A binder at this site has to satisfy opposite charges and cover a nonpolar patch at the same time. The target, a UPF0033 domain-containing protein from Gluconobacter, presents helical arginines beside strands that carry glutamates, hydrophobic side chains and accessible backbone groups.

Target sequence: MTKNDINVLDVRHLICPMTTVHVRLRLDNMTSGEVINILVKGEEPRRNVASSIRSLGHEILETSGTSEAAEDYCFRVVKA

Starting antibody Fv: VH: QVQLVQSGAEVKKPGASVKVSCKASGYTFTNDAVNWVRQAPGQGLEWMGLIAAKYGLINYAQKLQGRVTMTTDTSTSTAYMELRSLRSDDTAVYYCARRRVMREELYWGQGTLVTVSS VL: DIQMTQSPSSLSASVGDRVTITCKASQNIDDQLGWYQQKPGKAPKRLIYSANKLESGVPSRFSGSGSGTEFTLTISNLQPEDFATYYCQQYDIVPYTFGQGTKLEIK

In silico complex, binder last:
């Protein structure tokens, strides 16, 4: 119930390739079935992070905009 | 073999509510992502929202925000969509579409006609 | 919201023809696009997912292509059962919007 709300990775302050590096490192340290929200900023990081997550075999349940700023996105991801 | 069976057609008056069910058989409901899609007569498909309850995910189309509630009951492998404060332009066939997370296969219910007559 | 624009809105063709339906997204959706077939009175059936991957049991005369903002469904060697309405849907960013549909009719 509440465990999904505490697992967040915010990479909005990073520039590629560091965004995808941090995302991969976090997912590698998770166990199968765990959920994480990943916050990115900008279209280029959104595309690169989403592509990286999918190529690693994880599932993006949804991508949504945030209310905080234009071009802020949240991926809700299930670790494979 | 997987089958999704939806509840029967309903006729409602404006201001009422409707609750459509979508029951899975042929597999145990566990990790489903359930989308609800509606289609007004002679019109295209409209996404209403999704629920993946195991993962704490519910997202409704903004135009329906405040009027729609989606739930699941894992013990009966049934998903529900309730639409409140019905208007005549809510007349449509309502579909559920279910996919297991981490699987590709997508299953559709047969649809439920909801008619809202003024 | 991402708008999905299909063209043409309707199309007439004969059995044996090759037809092409296009779908444009208002934003880059990578390959997160599905193609659906719907016959009157029936639920939609997904034919293609991830822009170009064929659903199990769908004949190989159906194919999809594209990525980013422009996508194409091609139906080769049209059969009588292929006359239906076709929709694209993006599932990259909620809300998961559909195109307005393309009605494929027998000439």

All structures and binding outcomes here are computational estimates, and none has been measured. Numbering is sequential along each chain. Antibody residues are marked VH or VL, and unmarked residues belong to the target. Each trial modifies the working design, the best so far, and is compared with it.

## Trial 1: VH 56 and 101

VH G56L with V101A lowers predicted affinity sharply. Originally, VH Gly56 grazes Arg76 and VH Val101 rests against Glu59 and Leu61. Alanine may leave that surface uncovered, but the variant cannot be placed reliably on the target, so the cause is uncertain.

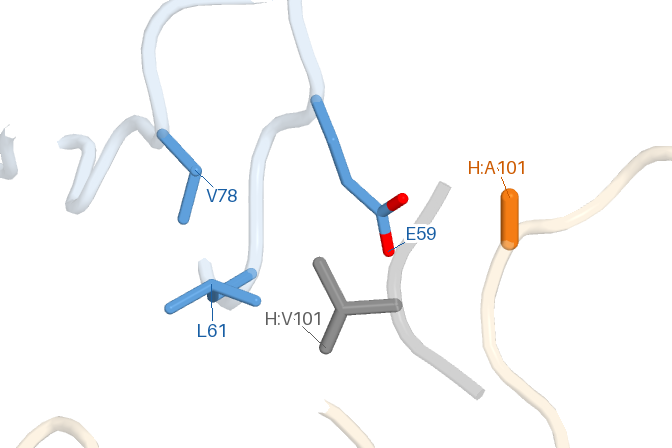
VH V101A overlaid on the earlier pose near Glu59, Leu61 and Val78, with the old side chain gray, the new one orange and target residues blue. The close-ups each come from a single predicted structure, whose polar contacts are dashed; the text counts only contacts that most of the models share.

## Trial 2: VH 57 and 103

Combining VH L57K and R103K is expected to hurt greatly. VH Leu57 lies against Leu61 and Glu62, while VH Arg103 has no consistent partner. No dependable binding mode emerges, perhaps because lysine is a poor substitute for nonpolar packing beside Leu61.

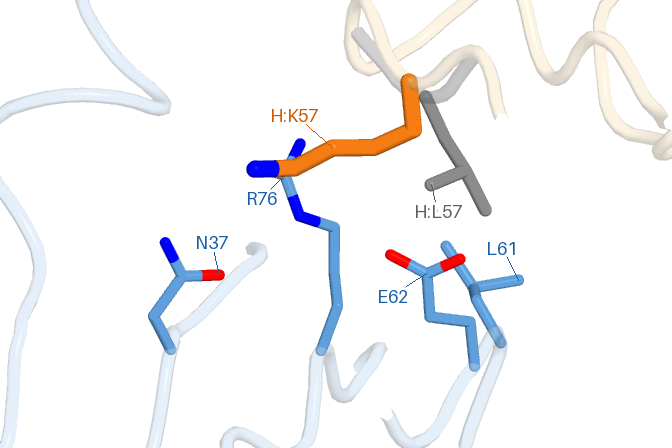
VH L57K overlaid on the earlier pose near Leu61, Glu62 and Arg76.

## Trial 3: VH 99

VH R99Y underperforms badly in silico. The arginine forms a salt bridge with Glu59, which neutral tyrosine cannot reproduce. The variant's placement is unresolved, but lost charge or the ring's bulk could explain the result.

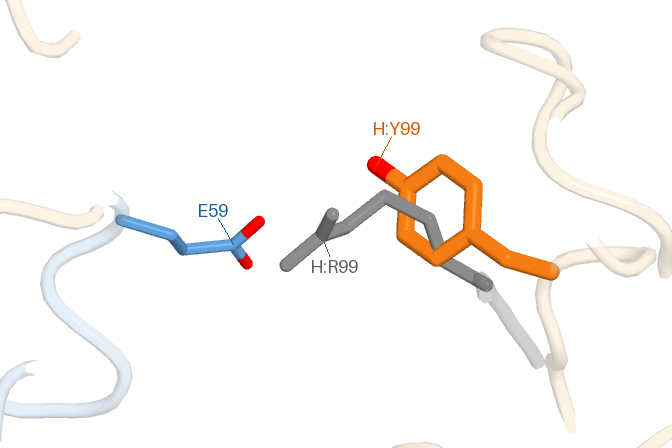
VH R99Y overlaid on the earlier pose beside Glu59.

## Trial 4: VH 99 and VL 28

With VH R99K and VL N28Q, predicted affinity rises, and both enter the working design. Lysine keeps the Glu59 salt bridge, and glutamine keeps the backbone hydrogen bond to Arg46 and the packing against Arg47. VL Ile93 loses touch with Tyr73. These largely conserved contacts do not explain the gain.

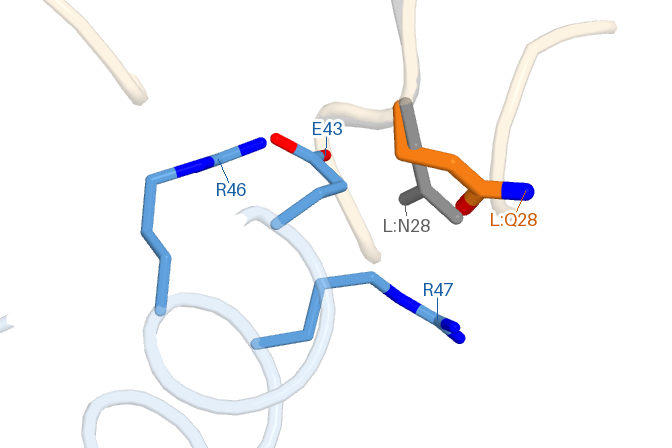
VL N28Q with Glu43, Arg46 and Arg47.

## Trial 5: VH 101 and VL 93

VH V101L plus VL I93Y gives much lower predicted affinity. Leucine retains valine's contact with Leu61 but trades Val78 for Glu59. Tyrosine keeps Thr63, leaves Arg46, reaches Ser64 and Tyr73, and hydrogen-bonds to the Gly65 backbone. Despite these new contacts, one or both larger side chains may fit less well.

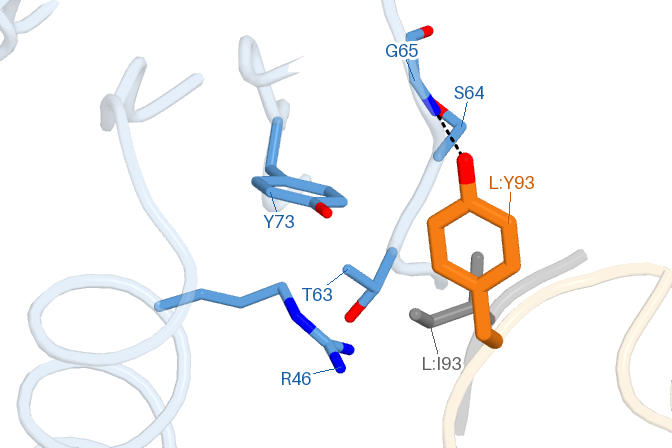
VL I93Y with Arg46, Thr63, Ser64, Gly65 and Tyr73.

## Trial 6: VH 101

After VH V101Y alone, predicted affinity falls steeply. The ring touches Glu59 and Val78 but gives up Leu61. VH Gly56 also loses its backbone hydrogen bond to Arg76, and VL Ile93 leaves Arg46, suggesting that bulk here shifts the wider interface.

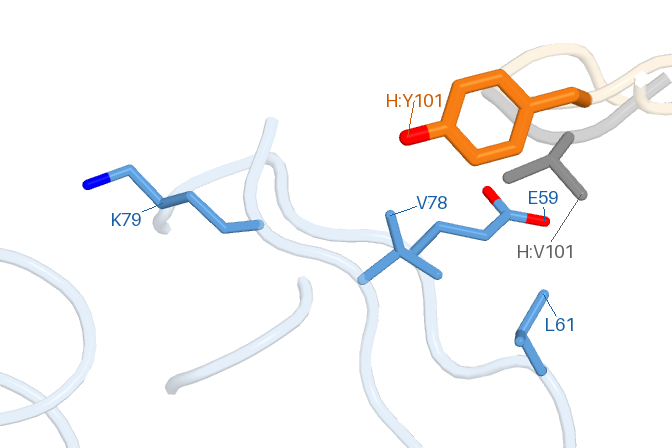
VH V101Y with Glu59, Leu61 and Val78.

## Trial 7: VH 56 and 57

VH G56K with L57F leaves predicted affinity about level, and neither is kept. Lysine reaches Met1, while phenylalanine adds Arg76 to leucine's partners, Leu61 and Glu62. Backbone hydrogen bonds from VH positions 55 and 56 to Arg76 disappear, possibly offsetting the extra packing.

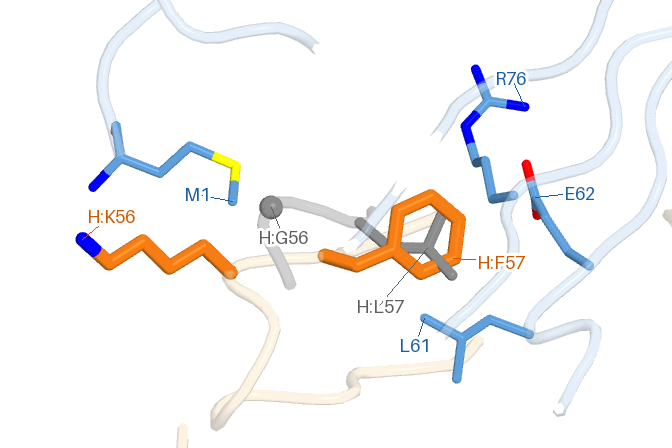
VH G56K and L57F with Met1, Leu61, Glu62 and Arg76.

## Trial 8: VL 32 and 93

The VL Q32Y and I93Y variant underperforms in silico. VL Tyr32 stays against Arg54 and adds a hydrogen bond, while VL Tyr93 again trades Arg46 for Ser64 and Tyr73. The cost may lie nearby, where VL Gln28 loses its backbone bond to Arg46 and VL Asp92 its salt bridge to Arg54, although VL Asp31 now pairs with that arginine.

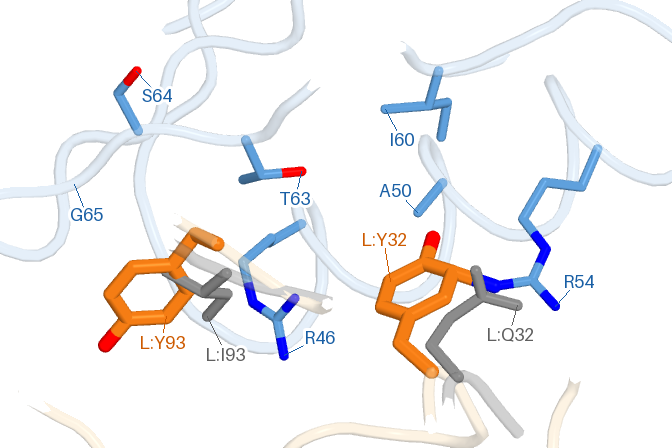
VL Q32Y and I93Y with Arg46, Arg54, Thr63 and Ser64.

## Trial 9: VH 55 and 99

VH Y55R with the reversion K99R is expected to hurt. VH Arg55 still covers Val35, Leu61 and Val78, but hydrogen-bonds to the Gly33 backbone and lacks tyrosine's backbone bond to Arg76. VH Arg99 retains the Glu59 bridge. A charged group may suit the nonpolar patch less well, though the reversion could also contribute.

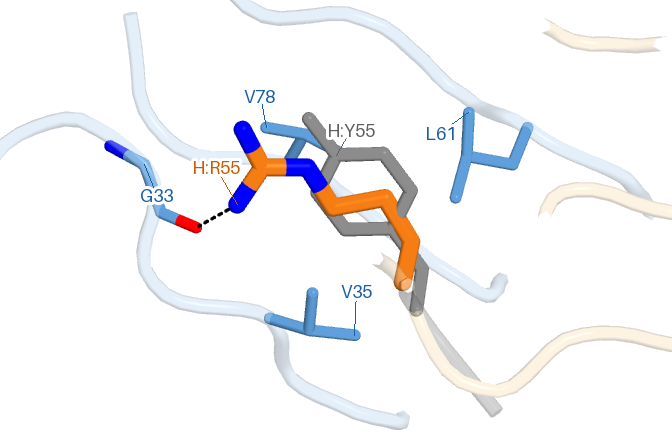
VH Y55R with Gly33, Val35, Leu61 and Val78.

## Trial 10: VH 33

VH A33K outperforms the working design in silico and is carried forward. Alanine has no lasting contact, whereas lysine lies against Leu61 and hydrogen-bonds to its backbone. The longer side chain probably helps by bringing a donor within reach of the strand's carbonyl. VL Asp30 also gains contact with Arg47.

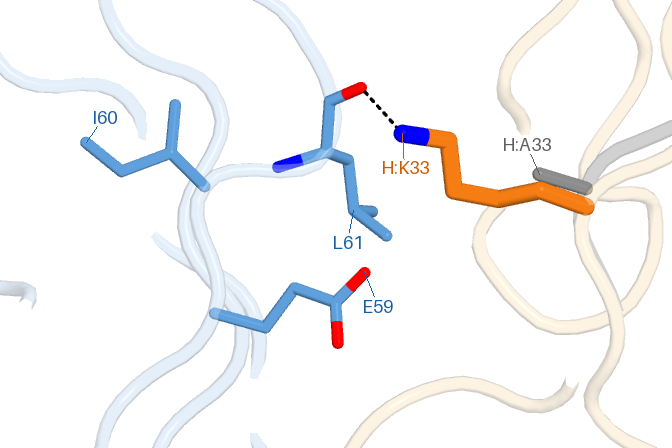
VH A33K with Glu59, Ile60 and Leu61.

## Trial 11: VL 30

VL D30G makes little difference to predicted affinity, so aspartate stays. Glycine gives up the packing against Arg47 and finds no steady alternative, which suggests that this contact contributes little.

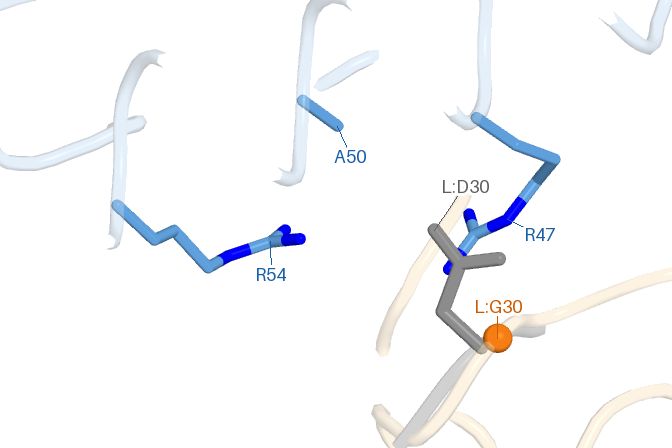
VL D30G with Arg47, Ala50 and Arg54.

## Trial 12: VL 28 and 32

With VL Q28N and Q32I, predicted affinity is essentially unchanged, and the working design stands. Asparagine preserves the Arg46 and Arg47 contacts, and isoleucine leans on Arg54 as glutamine does. Neither backbone bonding nor simple packing appears to require glutamine here.

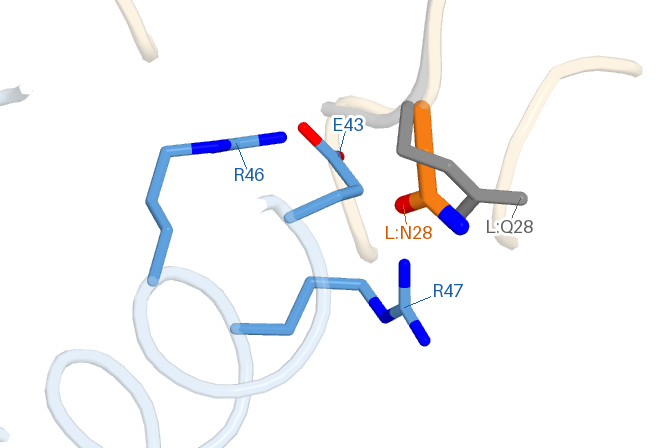
VL Q28N with Glu43, Arg46 and Arg47.

## Trial 13: VL 92 and 94

VL D92E with V94T is expected to help, and both replacements are adopted. Glutamate keeps the Arg46 and Arg54 salt bridges, though the backbone bond to Thr63 is lost. Threonine leaves Ser64 but retains Glu62 packing and backbone pairing with Thr63. Similar to valine in shape, it also offers a hydroxyl to the Thr63 backbone. That bond, glutamate's longer reach, or both may explain the gain.

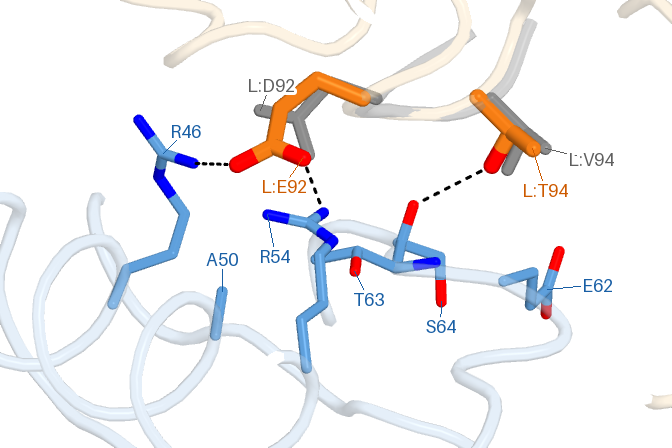
VL D92E and V94T with Arg46, Arg54, Glu62 and Thr63.

## Trial 14: VH 102 and VL 32

VH M102S and VL Q32W together bring a large fall in predicted affinity. Serine keeps the backbone bond to Glu59 but loses methionine's packing across His58, Glu59, Val78 and Ala80, and VH Val101 leaves Leu61 and Val78. Tryptophan touches Ile60 as well as Arg54, while VL Glu92 loses its Arg54 bridge. Reduced nonpolar coverage is a plausible cause, though neither replacement is isolated.

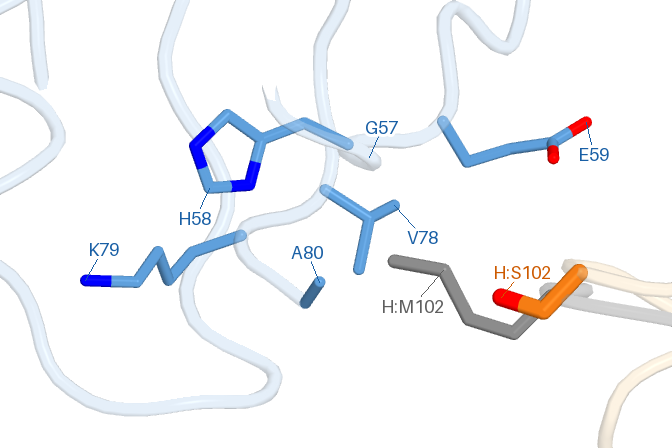
VH M102S with His58, Glu59, Val78 and Ala80.

## Trial 15: VH 59 and VL 94

For VH N59R with VL T94Y, predicted affinity is far lower. Arginine turns asparagine's hydrogen bond to Glu62 into a salt bridge, but approaches the similarly charged Arg76. Tyrosine bonds to the Leu61 backbone and forfeits threonine's bonds to Thr63. Repulsion and broken backbone pairing may both contribute.

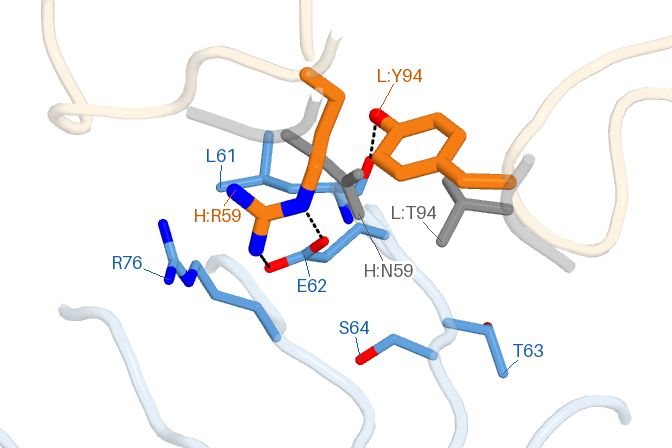
VH N59R and VL T94Y with Leu61, Glu62, Thr63 and Arg76.

## Trial 16: VH 56

VH G56S is roughly neutral in silico and is not retained. Serine, like glycine, only brushes Arg76, consistent with a peripheral position whose side chain adds little.

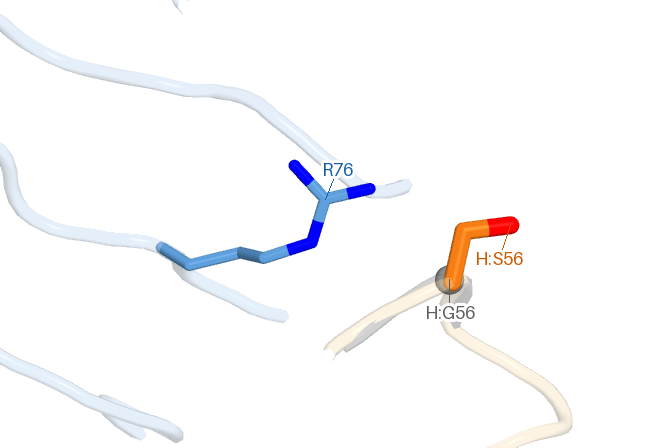
VH G56S beside Arg76.

## Trial 17: VH 55 and 57

With VH Y55I and L57I, predicted affinity falls. VH Ile55 keeps Val35 and Leu61 but loses Val78 and the backbone bond to Arg76. VH Ile57 adds Arg76 packing, and VH Lys33 gains a Glu59 salt bridge and Leu61 contact. These additions may be too little to replace the ring's broader coverage.

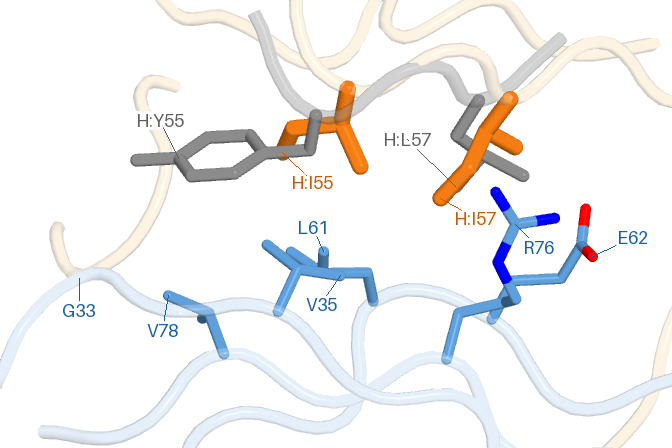
VH Y55I and L57I with Val35, Leu61, Glu62, Arg76 and Val78.

## Trial 18: VL 92 and 94

VL E92D with T94L underperforms by a wide margin in silico. Aspartate still bridges Arg46 and Arg54, and leucine keeps the backbone pairing with Thr63. However, threonine's side-chain bond is gone, and VH Asn59 disengages from Glu62. The bulkier leucine may disturb this stretch of strand, although the shorter acid could also matter.

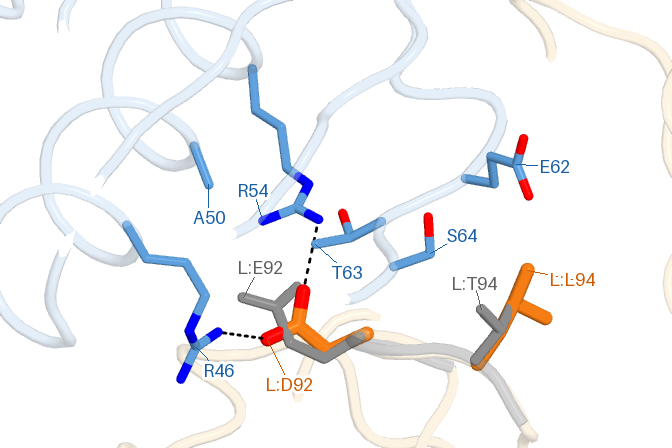
VL E92D and T94L with Arg46, Arg54, Glu62 and Thr63.

## The resulting design

The best design comes from trial 13 and carries VH A33K and R99K with VL N28Q, D92E and V94T. Its predicted affinity is much higher than that of the starting Fv, and its interface is modelled with confidence.

Final sequence: VH: QVQLVQSGAEVKKPGASVKVSCKASGYTFTNDKVNWVRQAPGQGLEWMGLIAAKYGLINYAQKLQGRVTMTTDTSTSTAYMELRSLRSDDTAVYYCARKRVMREELYWGQGTLVTVSS VL: DIQMTQSPSSLSASVGDRVTITCKASQQIDDQLGWYQQKPGKAPKRLIYSANKLESGVPSRFSGSGSGTEFTLTISNLQPEDFATYYCQQYEITPYTFGQGTKLEIK

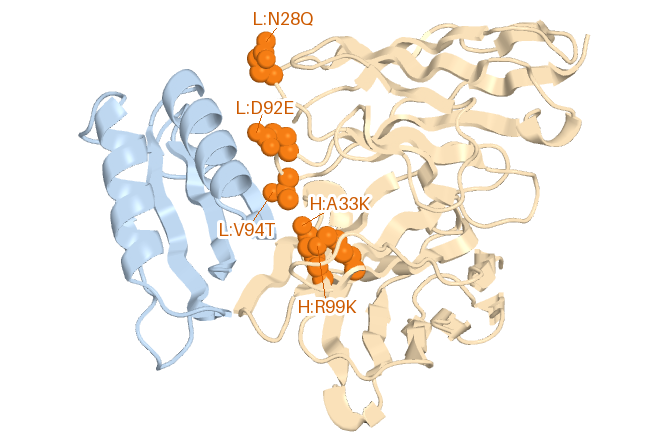
The whole final complex, with the target pale blue, the binder pale orange and side chains that differ from the start as orange spheres.

## What the target wants

The predictions favor nonpolar coverage of the patch around Val35, Leu61 and Val78, with aromatic tyrosine at VH 55, leucine or a similar hydrophobe at VH 57, compact valine at VH 101 and long methionine at VH 102. They also favor matched charges, with lysine at VH 99 facing Glu59 and an acid at VL 92, glutamate in the best design, bridging Arg46 and Arg54. Along the strand, they favor hydrogen-bond donors: VH Lys33 for the Leu61 backbone, VH Asn59 for Glu62 and the small VL Thr94 for the Thr63 backbone.

The clearest replacements to avoid are tyrosines at VH 99 and 101. Paired trials argue, less certainly, against bulky residues at VL 93 and 94, shortened side chains at VH 101 and 102, and positive charge at VH 55, 57 or 59. In these models, extra contacts seldom compensate for disturbing the existing packing, salt bridges or backbone pairing.